Designing an antibody against the NADH:ubiquinone oxidoreductase subunit F

A lysine stands out on a strand of this site, flanked by aromatic side chains and offering an antibody both a positive charge and a stretch of backbone to pair with. It belongs to our target, the NADH-binding subunit F of NADH:ubiquinone oxidoreductase from Erysipelotrichaceae, of which this sequence may be a single domain.

Target: MMYKYYIDVVTLVGKEGQLQPLFVRWQEKTYKIDQVLAKQEKFSPAGGCGVCYKCRFGSQIRNLYWEKDRWFLESEVKVSDI

Starting antibody Fv: VH: EVKLVESGGGLGQPGGSLRLSCATSGFTFSDYYMNWARQPPGKALEWLGFIFNTKMGETTEYSASVKGRFTISRDNSQGILYLQMNTLRAEDSATYYCARENNYPMDYWGQGTSVTVSS VL: DVLMTQTPLSLPVSLGDQASISCRFSQSPPPGLFSDYLEWYLQKSGQSPKLLIYKASNRASGVPDRFSGSGSGTDFTLKISRVEAEDLGVYYCFQNIIIPLTFGGGTKLEIK

This is the structural model for those sequences.
Amino acid sequence: MMYKYYIDVVTLVGKEGQLQPLFVRWQEKTYKIDQVLAKQEKFSPAGGCGVCYKCRFGSQIRNLYWEKDRWFLESEVKVSDI
Amino acid sequence: EVKLVESGGGLGQPGGSLRLSCATSGFTFSDYYMNWARQPPGKALEWLGFIFNTKMGETTEYSASVKGRFTISRDNSQGILYLQMNTLRAEDSATYYCARENNYPMDYWGQGTSVTVSS
Amino acid sequence: DVLMTQTPLSLPVSLGDQASISCRFSQSPPPGLFSDYLEWYLQKSGQSPKLLIYKASNRASGVPDRFSGSGSGTDFTLKISRVEAEDLGVYYCFQNIIIPLTFGGGTKLEIK
């Protein structure tokens, strides 16, 4: 099951409107994006649609979506509240 | 052959400034993230900061120990990485290393340049 | 900041011994969103650091297979199956994803 998490992303916005995600902030930690492997407009199996940025975070690859005016991250794991 | 060579080290005064250079060759410099680290005599390595490659906007990040005092920049046309060190302190005395990073960690390091800050 | 604790601080060995060095993170990785990006470096006396292991278990080019990395979560280990004289020096772990990036405190591998 895929989960959708809206997430803070430090983003460079170019003067011609281009977006480049740089860091993800989660639980008061800042994670470096090591590489953006691809970007493509598509639907997320977690629900929603936008420009999908396939990002490398260390050894993990995660899809980071720009959905209109917000970023969300796909995850196979439900990040608990409790 | 990938090469990194630091220079610009020497004796500094507290409150003064130094500028370190890291001359690179053997790779397309603008494609790589670049890091600075240091090692005080007889102590552990300390990461200081990095600068993104050109595609990622060349944005910088710093450790808390140097943020606001040190500035990392790059000259992609000459393949040179810089560390501008302002408001020097005695605890900045160390060997300073530059290192290349891509999808792999810091895979190539320079030989280091020594900085001594004394009154 | 992510603190990384290396043990032991000093590891005296005889040539040919097996050596084991531990690196422990102060915080668990967040559940399921991101992995830690752990590296191991060797710094020989008077030299710059040299990459040994990246992504916890992958040997860098030219690193002998007597070096192996393992671990996950908060606990990571570097093993040397038969210590040679060229392996002496200070070993550092490094995490390369959470800002600020951080080194461990180092483990000195030295002759008894």

All structures here are models, and every effect on binding is a computed estimate that no experiment has checked. H: and L: mark the antibody's heavy and light chains, each numbered sequentially, while target residues, such as that lysine, K32, have no prefix. Each step mutates the template, meaning the best design so far.

1. What does L:K55→M do in CDR-L2, where the lysine sits close to the target's positive R56? Predicted affinity rises, and the mutant becomes the template. Methionine rests against S59, probably keeping a long side chain while easing repulsion in this setting.

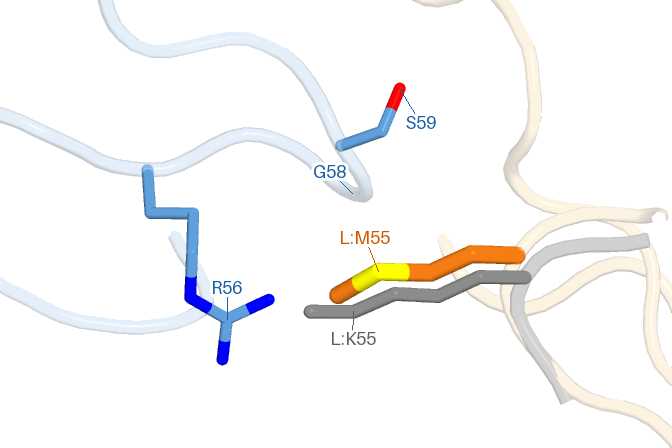
L:K55→M near R56, G58 and S59, with the old side chain gray, the new one orange and target residues blue. The close-ups each come from a single predicted structure, whose polar contacts are dashed; some don't hold up in repeat predictions, and the text doesn't count them.

2. How does L:I98→T fare in CDR-L3, where isoleucine lies against K29 and Y31? It is expected to hurt, so the template stands. Threonine keeps K29 but loses Y31, and L:Q27 stops packing against K29. The smaller, more polar side chain seems to cover the tyrosine ring poorly.

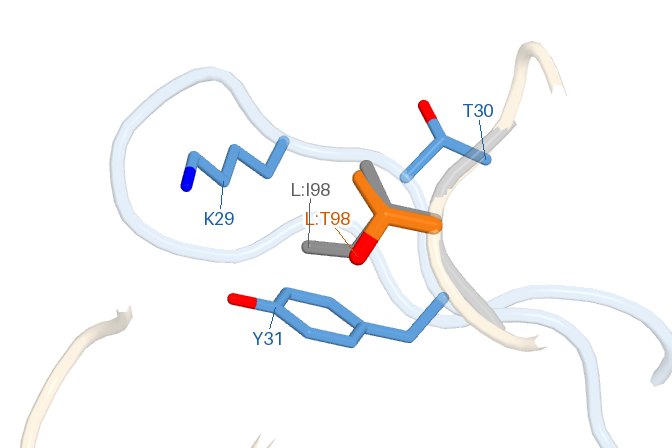
L:I98→T beside K29, T30 and Y31.

3. What about L:F34→N + L:N96→I? The CDR-L1 phenylalanine contacts Y31 and F57, and the CDR-L3 asparagine hydrogen-bonds to K32. Predicted affinity falls sharply, and the pair is dropped. The complex cannot be modeled reliably, so there are no new contacts to read. Giving up aromatic packing and a polar partner together may be too much, but we cannot divide the blame.

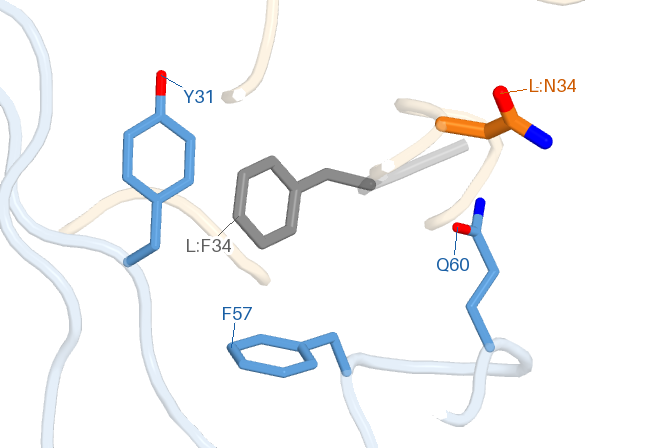
L:F34→N with Y31, F57 and Q60.

4. Does H:N103→E matter in CDR-H3, where asparagine only grazes Q35? Predicted affinity holds level, and the template stays. Glutamate hydrogen-bonds to R56 through its own backbone, so the added charge apparently goes unused.

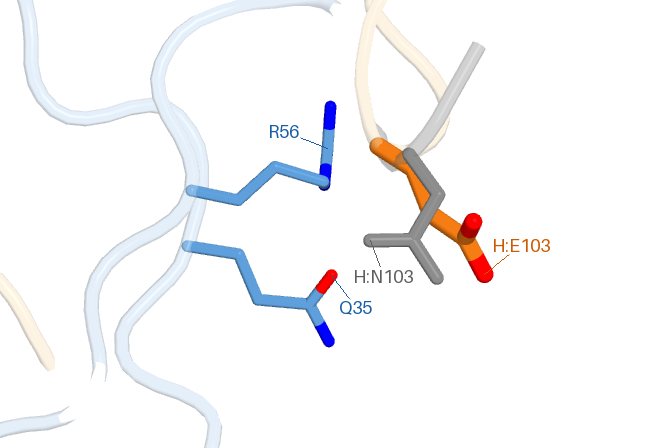
H:N103→E near Q35 and R56.

5. What follows from H:M56→R, at a CDR-H2 methionine nestled among Q20, L22, I33 and V36? The mutant outperforms in silico and is carried forward. Arginine still touches L22 and hydrogen-bonds to the backbone of P21 and I33, while H:Y33 gives up its own bond to I33. A long side chain tipped with donors plausibly suits these exposed carbonyls.

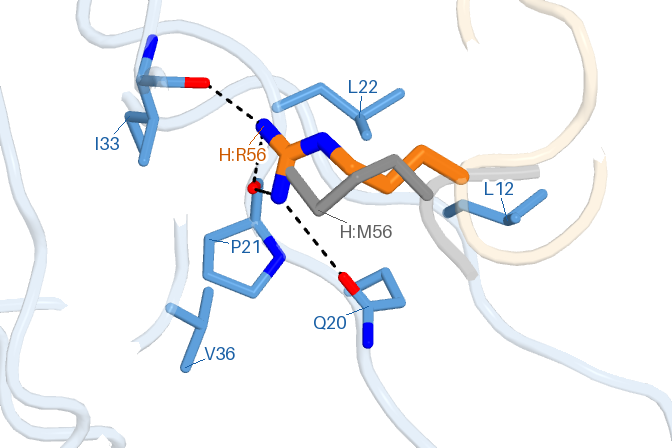
H:M56→R among L12, Q20, P21, L22, I33 and V36.

6. How does CDR-L1 take L:F34→M + L:Y37→N, when the phenylalanine contacts Y31 and F57 and the tyrosine leans on G58? The pair is expected to help and enters the template. Methionine finds no lasting partner, but asparagine keeps G58 and hydrogen-bonds to S59 and the backbone of F57 and S59. L:P31 and L:L33 now meet Y31, while the bonds from L:G32 to R62 and L:N96 to K32 disappear. The new hydrogen bonds may contribute, though both mutations and the shifted contacts arrive together.

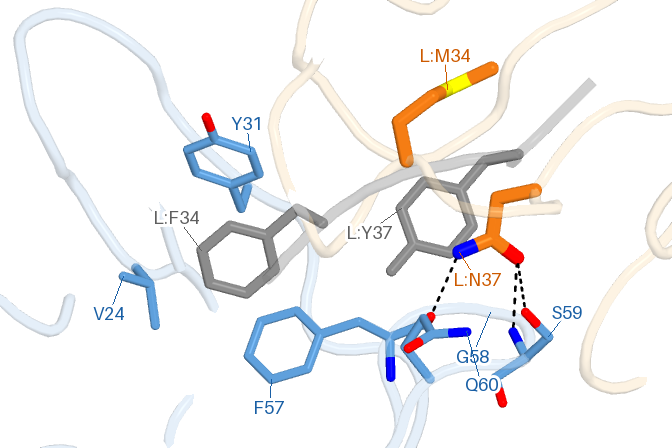
L:F34→M + L:Y37→N with V24, Y31, F57, G58, S59 and Q60.

7. And L:N37→G, at the asparagine now bonded to F57 and S59? It underperforms in silico, so asparagine stays. Glycine only brushes G58, and although L:N96 regains K32, several packing contacts elsewhere are lost. This suggests that the amide's hold on the target loop matters, though glycine may also loosen CDR-L1.

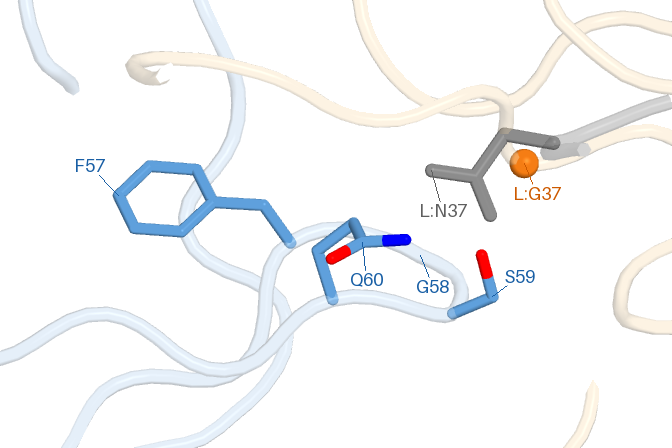
L:N37→G beside F57, G58, S59 and Q60.

8. What comes of H:K55→G + H:N103→T, where the CDR-H2 lysine touches Q20 and the asparagine's backbone bonds to R56? Predicted affinity hardly moves, and neither is kept. Glycine skims L12 and Q20, while threonine preserves the backbone bond. H:R56 now packs against Q20, perhaps covering for the lysine.

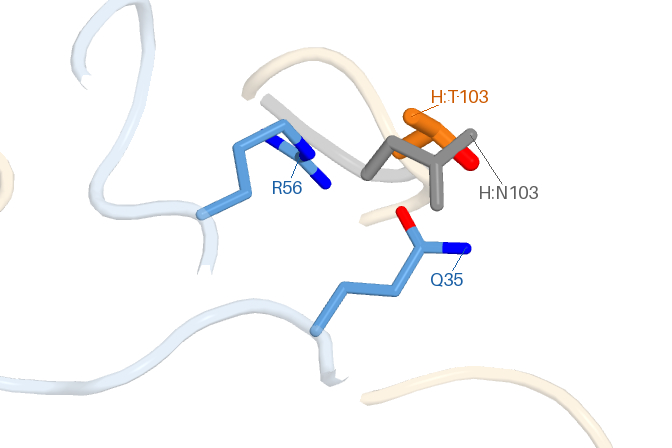
H:N103→T near Q35 and R56.

9. Is H:F52→L + H:N103→D any different, given that this CDR-H2 ring contacts L22, F23 and K32 and the asparagine bonds to R56? The pair draws level in silico and is set aside. Leucine scarcely reaches L22 and F23, and aspartate keeps the backbone bond. New contacts from H:T59 to F23 and L:I99 to K32 may make up for the ring.

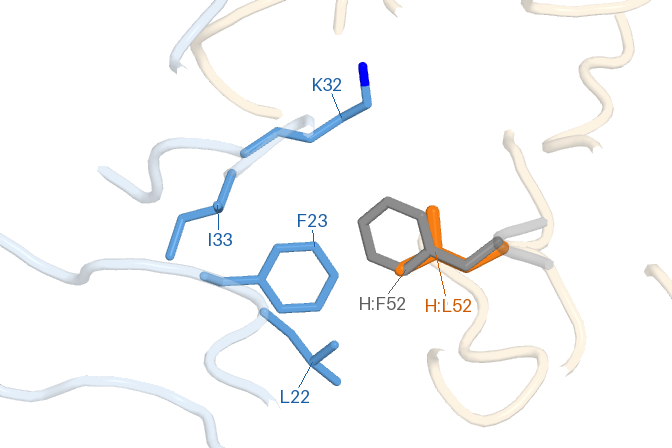
H:F52→L with L22, F23, K32 and I33.

10. What does L:G32→S change, at a CDR-L1 glycine whose backbone bonds to D81? It is expected neither to help nor to hurt, and glycine remains. Serine makes the same bond, which needs no particular side chain.

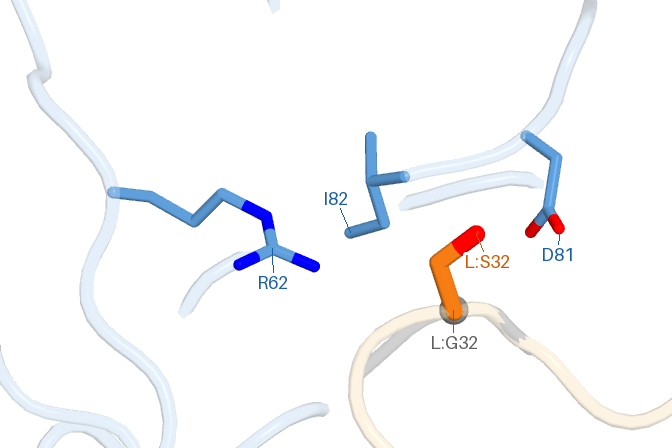
L:G32→S near R62, D81 and I82.

11. Next door, how does L:P31→G go, with the proline lying against Y31? Predicted affinity is about the same, leaving the template as it is. Glycine's backbone bonds to R62, L:P29 takes over Y31 and L:P30 reaches W26 and Q27, while L:L33 stops packing against I82. The loop seems to trade one set of contacts for a comparable one.

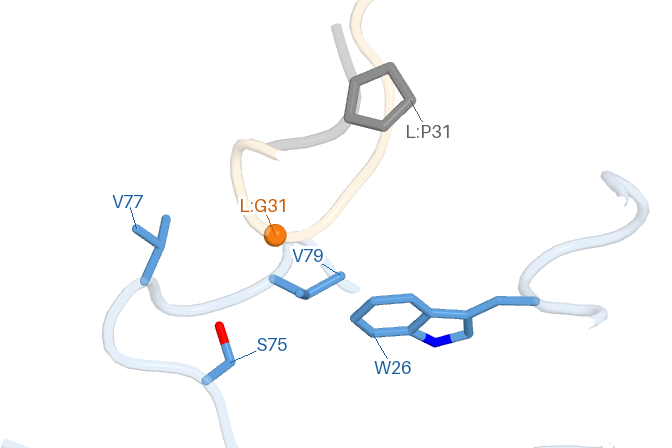
L:P31→G with W26, S75, V77 and V79, the old binder laid onto the new pose.

12. What about H:Y33→H in CDR-H1, where tyrosine rests on D34 and bonds to its backbone? The mutant ties in silico and is not adopted. Histidine keeps the bond without the packing, and H:R56 moves against I33 and D34, possibly compensating.

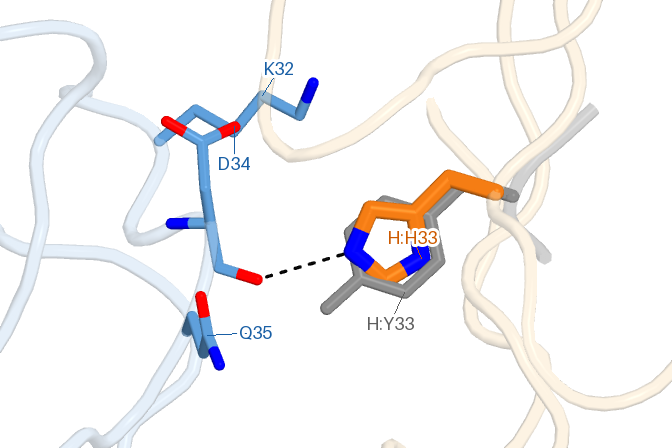
H:Y33→H beside K32, D34 and Q35.

13. What happens with L:I99→H in CDR-L3, where isoleucine contacts F23 and T30 and pairs backbone to backbone with T30? It is expected to hurt badly, and isoleucine stays. Histidine keeps those same contacts, so they do not explain the drop. Some packing with D34, Q60 and I82 is lost elsewhere, and a polar ring may fit poorly beside F23, but that is conjecture.

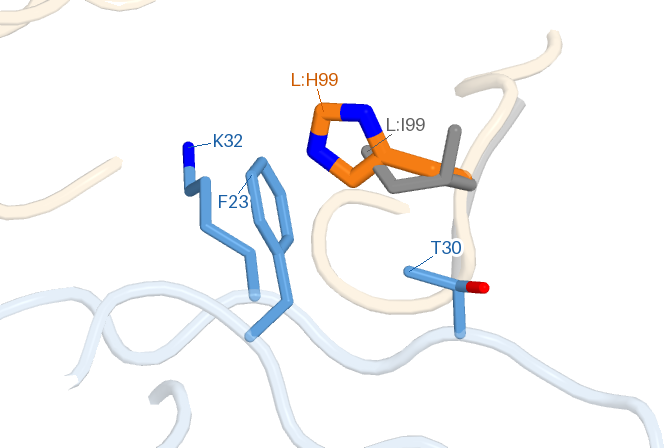
L:I99→H against F23, T30 and K32.

14. Where does the reversal L:M55→K leave us, with methionine resting against S59? Predicted affinity is essentially unchanged, and methionine is retained. Lysine now also lies against S59, with no close approach to R56, and H:Y104 gains contact with S59. The benefit in step 1 therefore seems to depend on the surrounding interface, which has since changed.

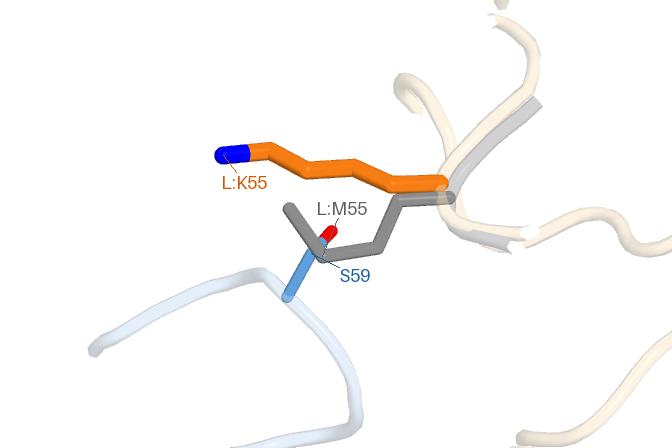
L:M55→K beside S59.

15. How does H:Y33→S compare, at the tyrosine that touches and bonds to D34? It performs on a par in silico, so the template stands. Serine makes no persistent contact, but H:R56 picks up the bond to the D34 backbone. With a neighbor able to substitute, the tyrosine appears dispensable.

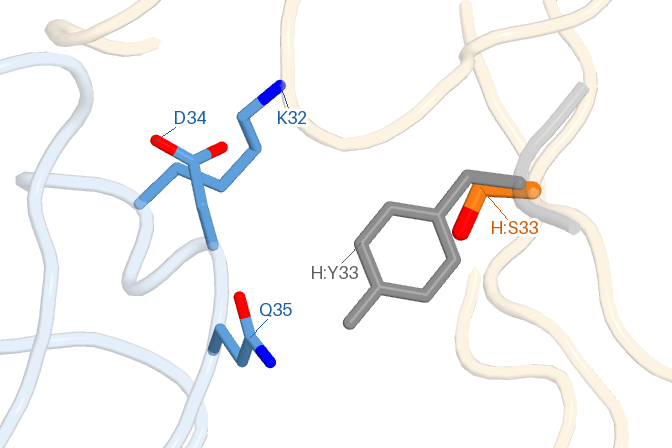
H:Y33→S near K32, D34 and Q35.

16. Does L:S35→Q shift anything in CDR-L1, where serine touches and hydrogen-bonds to Q60? Predicted affinity stays put, and so does serine. Glutamine still lies against Q60 and uses its backbone to bond to S59 and Q60, so the extra length seems to add little.

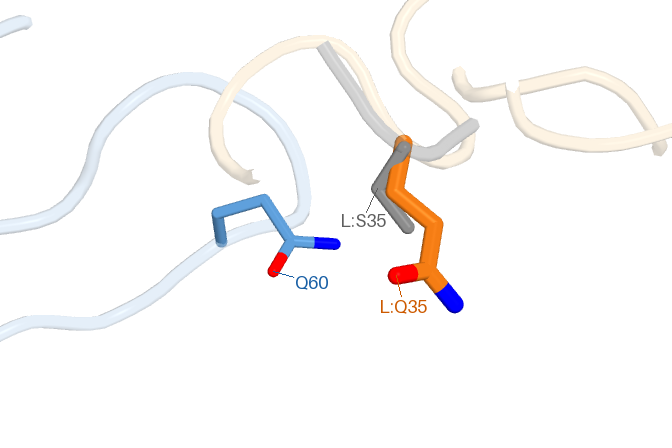
L:S35→Q beside Q60.

17. What of L:G32→P, at the glycine whose backbone bonds to D81? No real change in affinity is predicted, and the mutation is left out. Proline exchanges that bond for contact with W26, while packing by L:P31 against Y31 and L:L33 against I82 lapses. Again the loop appears to have alternatives of similar worth.

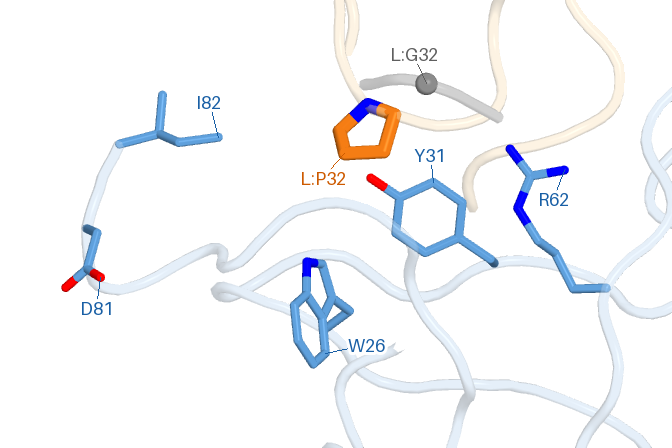
L:G32→P among W26, Y31, R62, D81 and I82.

The best design overall comes from step 6 and carries H:M56→R + L:F34→M + L:Y37→N + L:K55→M. It far outperforms the starting antibody in silico, and its interface is modeled with confidence.

Final design: VH: EVKLVESGGGLGQPGGSLRLSCATSGFTFSDYYMNWARQPPGKALEWLGFIFNTKRGETTEYSASVKGRFTISRDNSQGILYLQMNTLRAEDSATYYCARENNYPMDYWGQGTSVTVSS VL: DVLMTQTPLSLPVSLGDQASISCRFSQSPPPGLMSDNLEWYLQKSGQSPKLLIYMASNRASGVPDRFSGSGSGTDFTLKISRVEAEDLGVYYCFQNIIIPLTFGGGTKLEIK

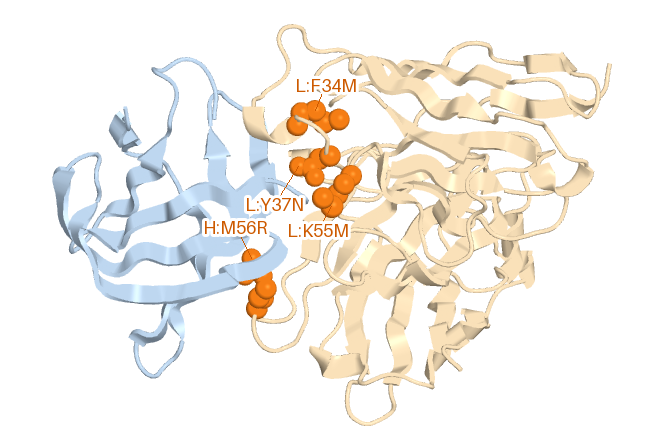
The whole final complex, target pale blue and binder pale orange, with side chains that differ from the start as orange spheres.

So what does this target want? The predictions favor a hydrophobic CDR-L3 running along the K29 to K32 strand, with backbone pairing from L:I97 and L:I99, and isoleucines at L:98 and L:99 to cover Y31 and F23. On either side they favor polar groups that reach target backbone: arginine at H:56 for P21 and I33, and asparagine at L:37 for the F57 to S59 loop. H:F50 against F23, the salt bridge from H:E101 to K32, and L:L33 against Y31 and F57 also feature in the model, though no step varies them.

Methionine at L:55 is preferred only in the starting context, and the substitutions tried at H:33, H:103, L:31, L:32 and L:35 make little computed difference. The predictions argue against threonine at L:98, histidine at L:99, glycine at L:37, and the combination L:F34→N + L:N96→I.